Q: The target is a peptidase A2 domain-containing protein from the Patescibacteria group, with this sequence: MIKHRFKYQKYGQFYRPVIPVTLRNGSKVFRYLALIDSGADQNIFHSNLTEILKLDITKLKPYSFTGIKRESSSKGYLGIVELGIGNEFFDAPVIFSDDISDNGYGIVGQFGFFSHFKVKIDYQGKDIELKSFK

The starting design is a 67-residue minibinder: DLSKYPFPVAYLSIEDDEGARITMTIYVSKEGEGLIVVETENIDEDHKKKAALILKFAIAILKYLLQ

Predicted complex (target, then binder):
Amino acid sequence: MIKHRFKYQKYGQFYRPVIPVTLRNGSKVFRYLALIDSGADQNIFHSNLTEILKLDITKLKPYSFTGIKRESSSKGYLGIVELGIGNEFFDAPVIFSDDISDNGYGIVGQFGFFSHFKVKIDYQGKDIELKSFK
Amino acid sequence: DLSKYPFPVAYLSIEDDEGARITMTIYVSKEGEGLIVVETENIDEDHKKKAALILKFAIAILKYLLQ
Repeated sequence: MIKHRFKYQKYGQFYRPVIPVTLRNGSKVFRYLALIDSGADQNIFHSNLTEILKLDITKLKPYSFTGIKRESSSKGYLGIVELGIGNEFFDAPVIFSDDISDNGYGIVGQFGFFSHFKVKIDYQGKDIELKSFK
Repeated sequence: DLSKYPFPVAYLSIEDDEGARITMTIYVSKEGEGLIVVETENIDEDHKKKAALILKFAIAILKYLLQ
């Protein structure tokens, strides 16, 4: 069992569960930030990360999804990268899209994050705990 | 001078197995002033292009933190 603990930080007028995450493709490592979003189906990061991580976009699957824009669908590319929390790394599906919000951080969602961690949110104490069992 | 910025609020970095590293640390003062400190090690022209992309993310994060 591995535990990770984080605190809420203030982003704009609200405390938000934005945590440090690492994305890794082989030897290419990018330490970044992501919002924990239990309402998101997938992990979603801006498509510029494909260039940073040296991912060949022609080898990623085109993918359509909803809920990011006012319109009915958004587009991106689905790939597998190593997602890291602290020193714990695991393979996770990630959508890379130009349509993600310009809040400057990514999103971690149900497939590939909540399916890997038990997530405990305590907004009153501003505490976040992630537990994995392997 | 970082004396006005007691703690970093966000951290972005890239690194590879050849020793290249780019780190951007985001600070916000109690007065609502922002600072991004960029540190680099063993970088080439390709890394400079990546730094520009990462800086865009860092600026977006800082803008949001300053709202």

How does it sit on the target?

A: All structures and binding outcomes here are computed, not measured. The binder's first strand pairs with a target strand, with backbone hydrogen bonds from binder Ser13 and Glu15 to target Arg31 and Val29. The binder's first helix lies alongside. Its Lys50, Leu53 and Ile54 surround target Ile52, its Phe57 sits among target Tyr32, His46, Asn48 and Leu49, and its far end reaches target Tyr11. This design is the first reference, and any mutant that outperforms the reference replaces it.

Q: What does Ile14Gln do in the binder's first strand?

A: Predicted binding is much weaker. Ile14 rests against target Ile52, whereas the glutamine mutant cannot be placed reliably on the target. An amide probably suits this hydrophobic spot poorly, since it gives up water without an obvious hydrogen-bond partner.

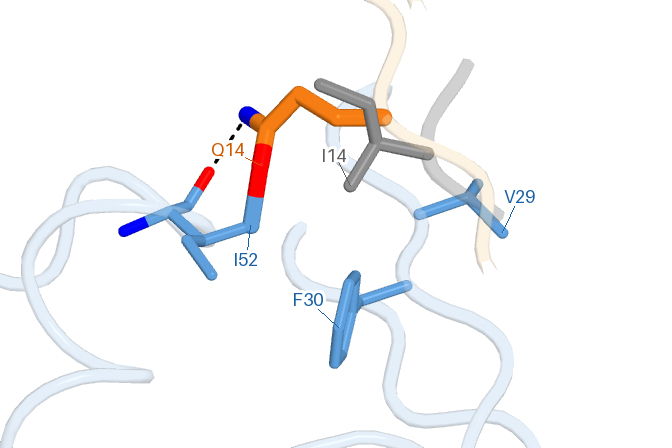
Binder Ile14Gln, with the old side chain in gray, the new one in orange, and target Val29, Phe30 and Ile52 in blue. Here and below, any dashes link polar atoms that lie close in one sampled model; a bond that most other predictions lack is treated as absent in the text.

Q: And Ala60Tyr, in the binder's helix?

A: It underperforms in silico. Ala60 only grazes the target loop from Asp102 to Gly104, and with tyrosine the binding mode becomes uncertain. There may be too little room for a ring.

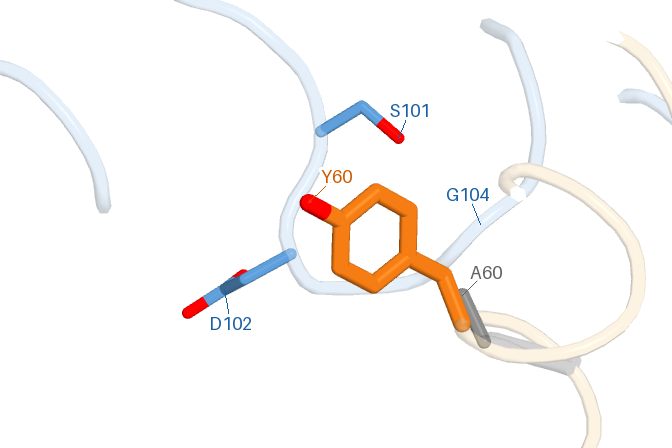
Binder Ala60Tyr beside target Ser101, Asp102 and Gly104.

Q: How does Leu53Tyr fare, earlier in that helix?

A: Predicted binding is far weaker. Leu53 fits against Asn48, Glu51 and Ile52 of the target helix. The mutant has no dependable modelled complex, so a poor fit of the larger, more rigid side chain is only an inference.

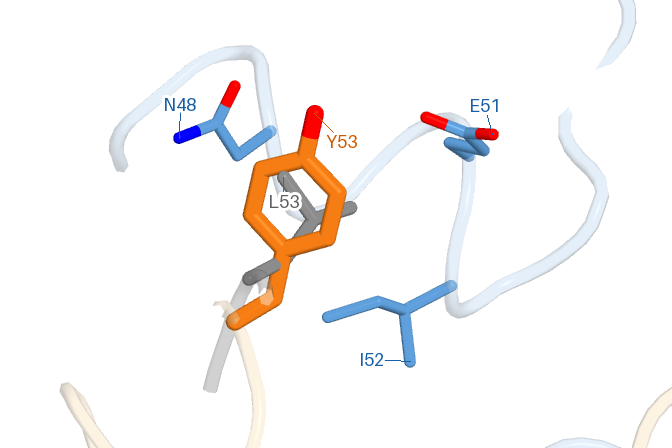
Binder Leu53Tyr with target Asn48, Glu51 and Ile52.

Q: What about Tyr64Ala, near the helix's end?

A: It outperforms the start by a wide margin in silico and becomes the reference. Tyr64 touches target Tyr11, Asn103 and Tyr105, and shares a backbone hydrogen bond with target Gly12. Alanine keeps only the Tyr11 contact, but binder Leu65 takes over the Gly12 bond. Binder Ile14 also reaches target Val29, and binder Lys50 bonds to the backbone of target Ile52. Removing the ring may let the whole binder settle more comfortably.

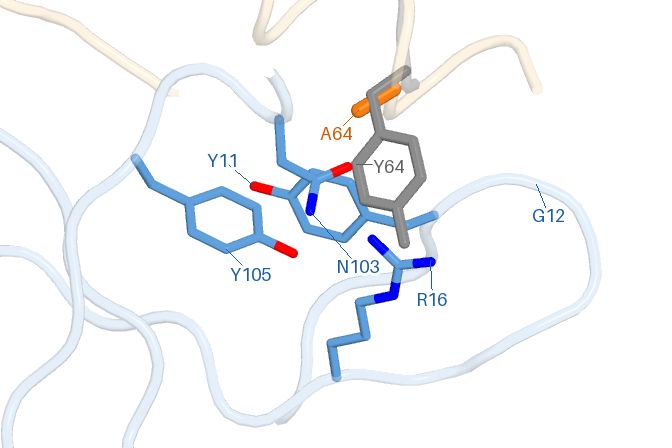
Binder Tyr64Ala among target Tyr11, Gly12, Arg16, Asn103 and Tyr105.

Q: With Ala64 in place, what does Ser13Asp do?

A: It makes predicted binding much weaker. Like serine, aspartate at this strand position lies against target Arg31 and pairs with its backbone, and it even adds a salt bridge. These contacts don't explain the loss, though aspartate's general reluctance to sit in strands could contribute.

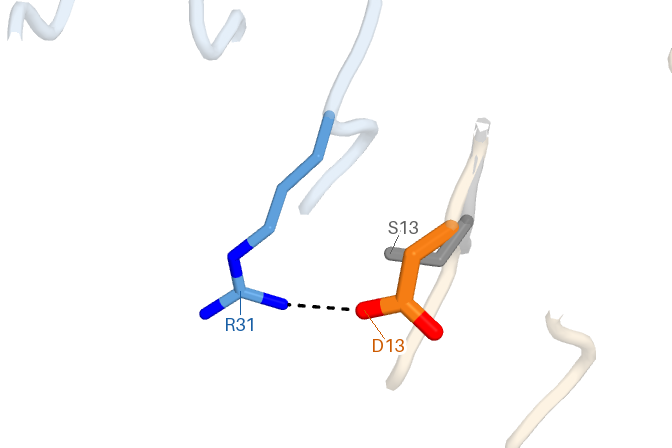
Binder Ser13Asp next to target Arg31.

Q: What happens with Lys56Met in the helix?

A: Predicted binding is about the same, so the reference stays. Neither side chain touches the target consistently. The bond from binder Lys50 to the backbone of target Ile52 disappears at no evident cost.

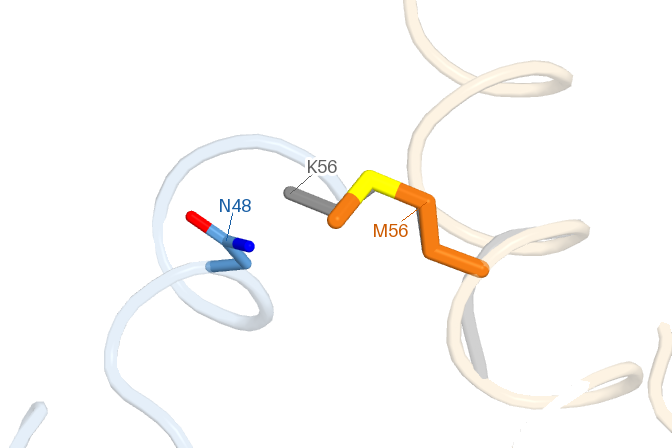
Binder Lys56Met near target Asn48.

Q: And Glu15Leu, on the pairing strand?

A: This mutant underperforms in silico. The backbone bond to target Val29 survives, but binder Ile14 loses touch with that valine, and binder Lys50 loses its bond to target Ile52. The position may prefer a polar side chain, given the charged target Arg31 nearby.

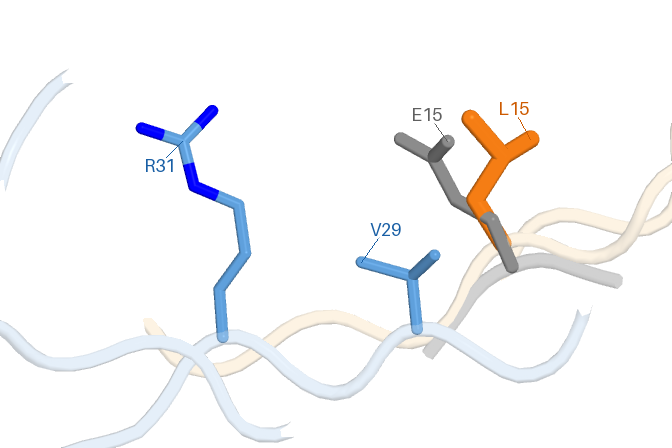
Binder Glu15Leu with target Val29 and Arg31.

Q: How does the helix respond to Lys50Gly?

A: There is little change in predicted binding. Lysine bonds to the backbone of target Ile52 and leans on Ile52 and Lys54, while glycine hardly reaches Ile52. Losing those contacts may be offset by relief from repulsion with target Lys54, or by a salt bridge gained between binder Asp16 and target Lys28. Glycine is not kept.

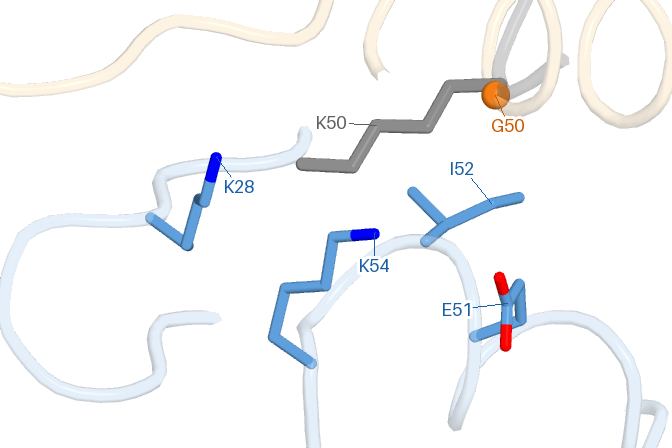
Binder Lys50Gly with target Lys28, Glu51, Ile52 and Lys54.

Q: And Lys50Ile at the same position?

A: Predicted binding is stronger, making this the new reference. Isoleucine gives up the hydrogen bond but stays against target Ile52, without putting a positive charge near target Lys54. Set beside glycine, this suggests the gain comes from removing the charge while retaining hydrophobic contact.

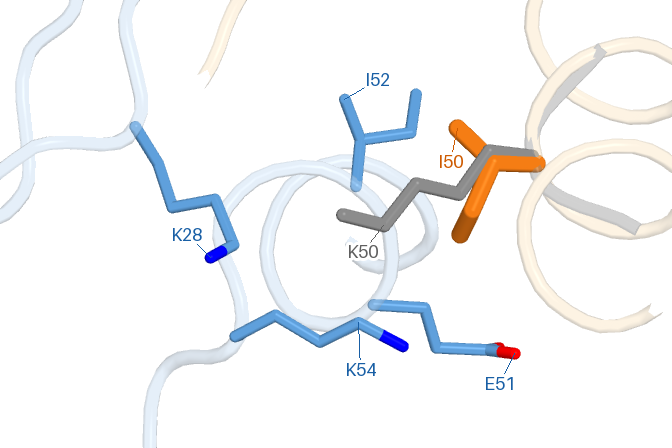
Binder Lys50Ile with target Lys28, Glu51, Ile52 and Lys54.

Q: What does Val9Ala do, early in the first strand?

A: It performs on a par with the reference in silico and is not kept. Both residues hydrogen-bond to target Gln9 through their backbone, which needs no particular side chain.

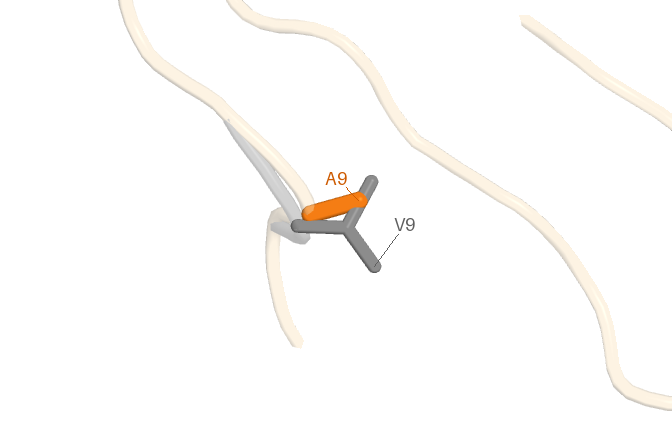
Binder Val9Ala, with no target residue close enough to be drawn.

Q: What about Leu65Lys at the helix's end?

A: Predicted binding holds level, and the reference stands. Lysine preserves the contact with target Tyr11 and the backbone bond with target Gly12, its long carbon chain plausibly standing in for leucine. It adds a hydrogen bond to the backbone of target Lys10, while binder Val9 loses its bond to target Gln9.

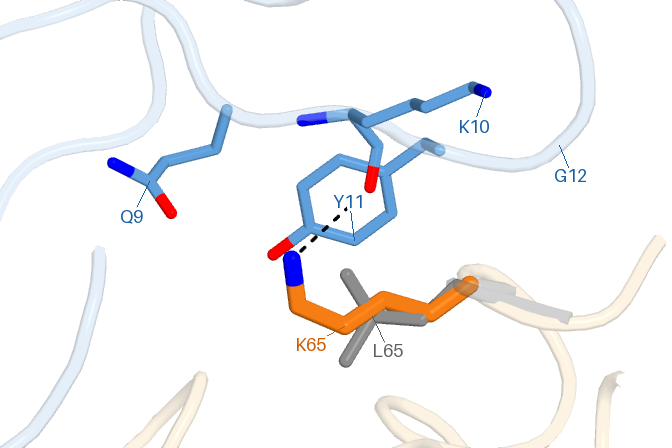
Binder Leu65Lys beside target Gln9, Lys10, Tyr11 and Gly12.

Q: And Asp17Asn, in the loop after the first strand?

A: The predicted outcome is essentially unchanged. Asparagine still touches target Ser27 but lacks aspartate's hydrogen bond to it, so that bond seems to contribute little. Asp17 stays.

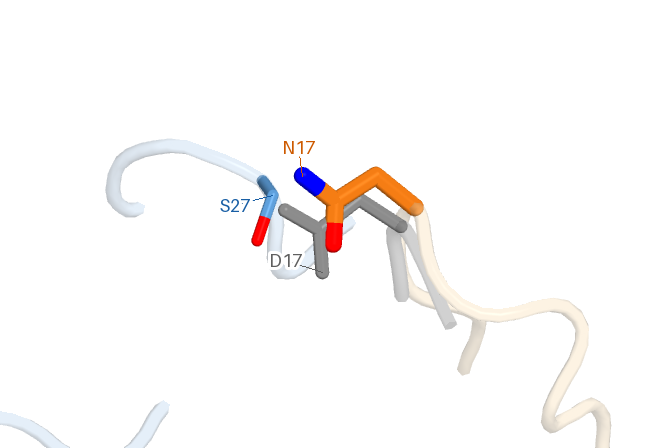
Binder Asp17Asn next to target Ser27.

Q: How does Glu15Asn compare?

A: It roughly ties in silico and is not carried forward. In this reference Glu15 forms a salt bridge with target Arg31. Asparagine replaces that with a hydrogen bond and keeps the backbone pairing with target Val29, so a neutral polar group appears sufficient.

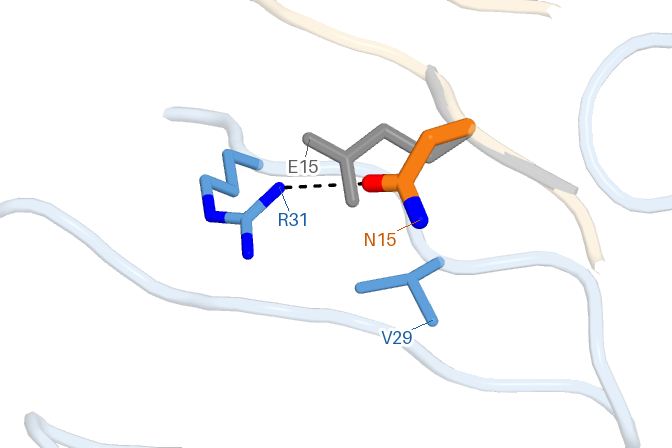
Binder Glu15Asn with target Val29 and Arg31.

Q: What comes of Tyr11Ile/Ile14Tyr/Leu65Lys together?

A: The mutant outperforms the reference in silico, and all three mutations are carried forward. On the strand, binder Ile11 largely gives up the tyrosine's contact with target Arg31. Binder Tyr14 touches target Ile52 alone, where isoleucine also reaches Val29 and Phe30. Its ring may supply hydrophobic surface that glutamine lacks. Binder Lys65 again bonds to the backbone of target Lys10, and the bond to target Gln9 is again lost. Binder Leu12 and Glu15 gain contact with target Leu33 and Val29, respectively. Leu65Lys is neutral alone, which hints that the strand mutations matter, but neither can be credited individually.

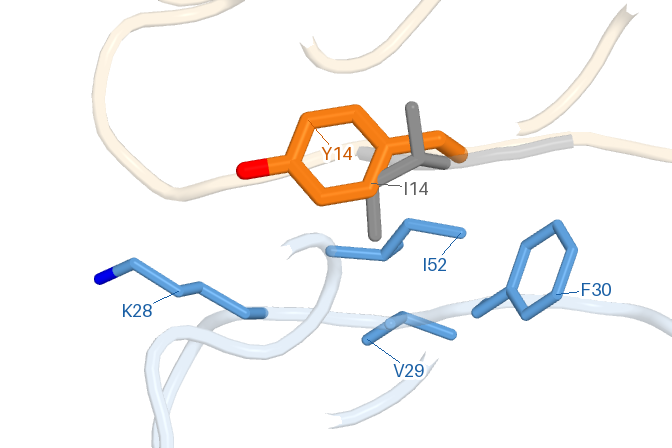
Binder Ile14Tyr with target Lys28, Val29, Phe30 and Ile52.

Q: From there, what does Ser13Glu/Glu15Ser/Glu39Asp do?

A: Predicted binding is comparable, so the reference remains. The salt bridge with target Arg31 moves from binder position 15 to 13, and both backbone bonds persist. Ser15 no longer rests against target Val29, binder Leu12 gains target Phe30, and position 39, in the binder's third strand, has no lasting target contact either way. An acid is thus tolerated at 13 in this combination, unlike the lone aspartate mutation.

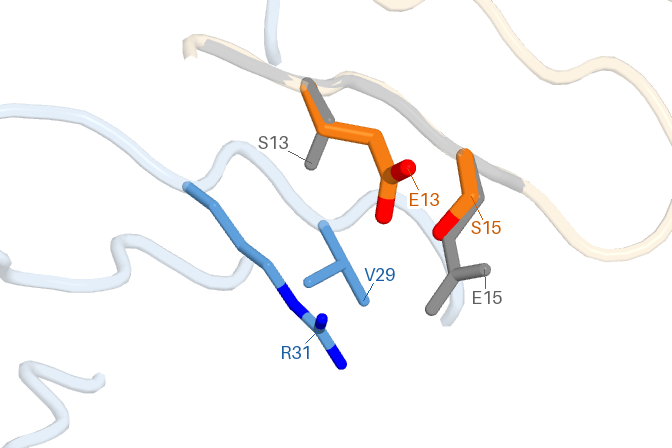
Binder Ser13Glu/Glu15Ser with target Val29 and Arg31.

Q: And Ala60Asn in the helix?

A: It makes no appreciable difference in silico and is not kept. Asparagine makes firmer contact with target Asp102 than alanine does. Together with the tyrosine result, this suggests room for a modest side chain but little reward for it.

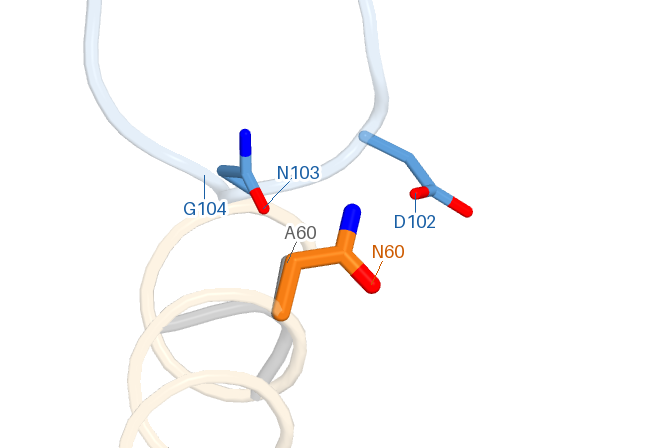
Binder Ala60Asn beside target Asp102, Asn103 and Gly104.

Q: How does Leu12Trp/Ser13Tyr/Leu53Asn fare?

A: Predicted binding is weaker. On the strand, Trp12 trades target Tyr32 for Phe30 while keeping Leu33, and Tyr13 retains the backbone bond with target Arg31. Binder Glu15 loses its salt bridge to that arginine. On the helix, Asn53 hydrogen-bonds to target Glu51 and still touches Ile52 but leaves Asn48, while binder Ile61 gains target Tyr11 and Tyr105. Losing leucine's fit at 53 would agree with the Leu53Tyr result, but any of the three could be responsible.

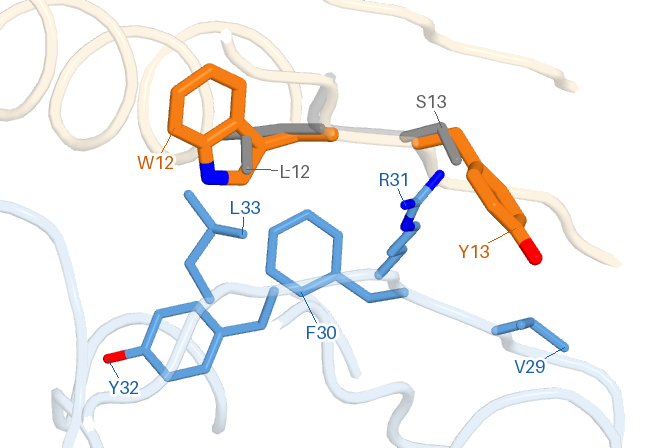
Binder Leu12Trp/Ser13Tyr along target Val29, Phe30, Arg31, Tyr32 and Leu33.

Q: What about Glu15Asp?

A: Predicted binding scarcely moves, and Glu15 stays. The shorter acid keeps the salt bridge with target Arg31 and the backbone bond with target Val29, though it no longer nestles against the valine. Binder Ser13 gains a hydrogen bond to the arginine, which may compensate.

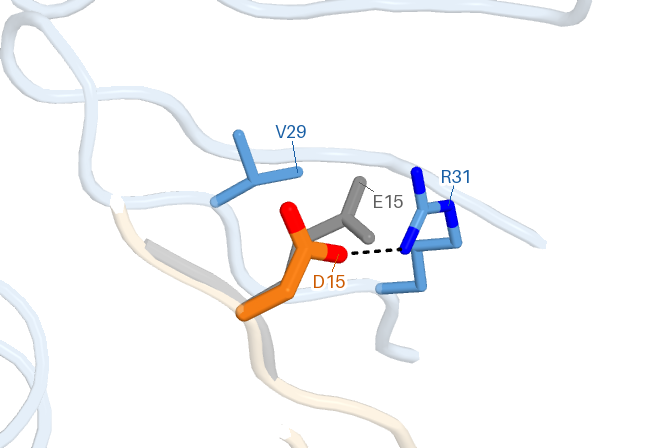
Binder Glu15Asp with target Val29 and Arg31.

Q: And Glu15Asp/Phe57Leu/Ala64Leu?

A: It comes out about even with the reference in silico and is not adopted. Asp15 behaves as it does alone. Binder Phe57 reaches target Phe30, Tyr32, His46, Asn48, Leu49, Ile52 and Gly104, of which leucine keeps only Phe30 and Tyr32. Binder Leu64 keeps target Tyr11 and adds Asn103, Tyr105 and the Gly12 backbone bond. A loss at 57 might be balanced by a gain at 64, but neither is isolated, and the starting Tyr64 makes those same contacts while faring far worse than alanine.

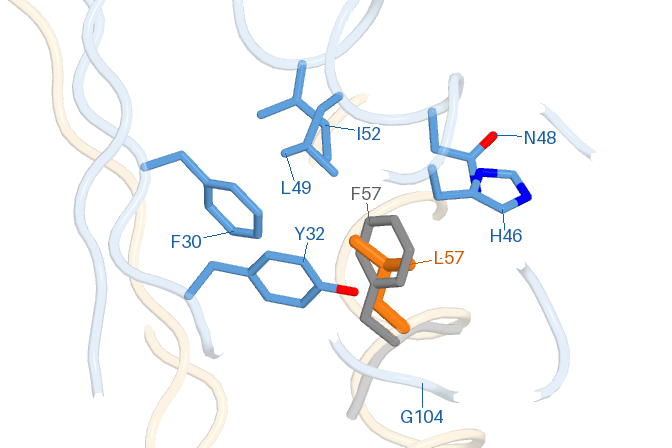
Binder Phe57Leu among target Phe30, Tyr32, His46, Asn48, Leu49, Ile52 and Gly104.

Q: Which design ranks highest overall?

A: The one carrying Tyr11Ile/Ile14Tyr/Lys50Ile/Tyr64Ala/Leu65Lys, whose predicted binding is much stronger than the start's and whose interface is modelled with confidence: DLSKYPFPVAILSYEDDEGARITMTIYVSKEGEGLIVVETENIDEDHKKIAALILKFAIAILKAKLQ

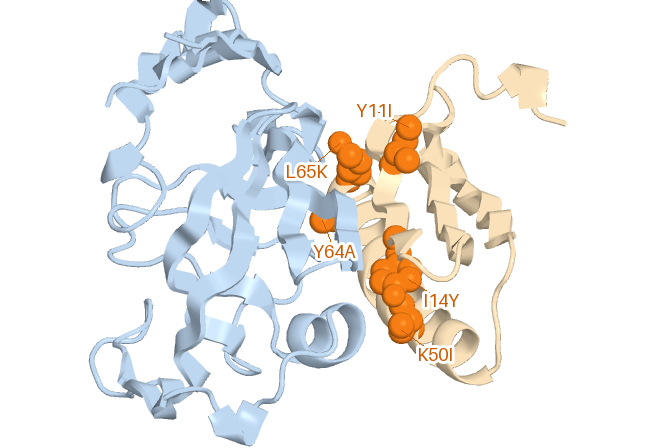
The whole final complex, with the target in pale blue, the binder in pale orange, and side chains that differ from the start as orange spheres.

Q: What does this target want from a binder?

A: The predictions favor a strand that pairs with target Val29 and Arg31, next to a helix presenting a hydrophobic face. Around target Ile52, they favor largely nonpolar binder side chains: isoleucine or tyrosine at 14, isoleucine at 50 and leucine at 53. Binder Leu12, Ile54, Phe57 and Ile61 complete that surface, although none is varied alone. Binder position 15 does best with a polar residue, charged or not. Alanine is strongly favored over tyrosine at 64, a small or modest side chain suits 60, and either leucine or lysine serves at 65.

The binder residues to avoid, by these predictions, are tyrosine at 53, 60 or 64, glutamine at 14, leucine at 15 and aspartate at 13. An added salt bridge or hydrogen bond does not by itself promise stronger predicted binding, and the clearest single gains appear to come from trimming bulk and from replacing a repelled charge with hydrophobic contact.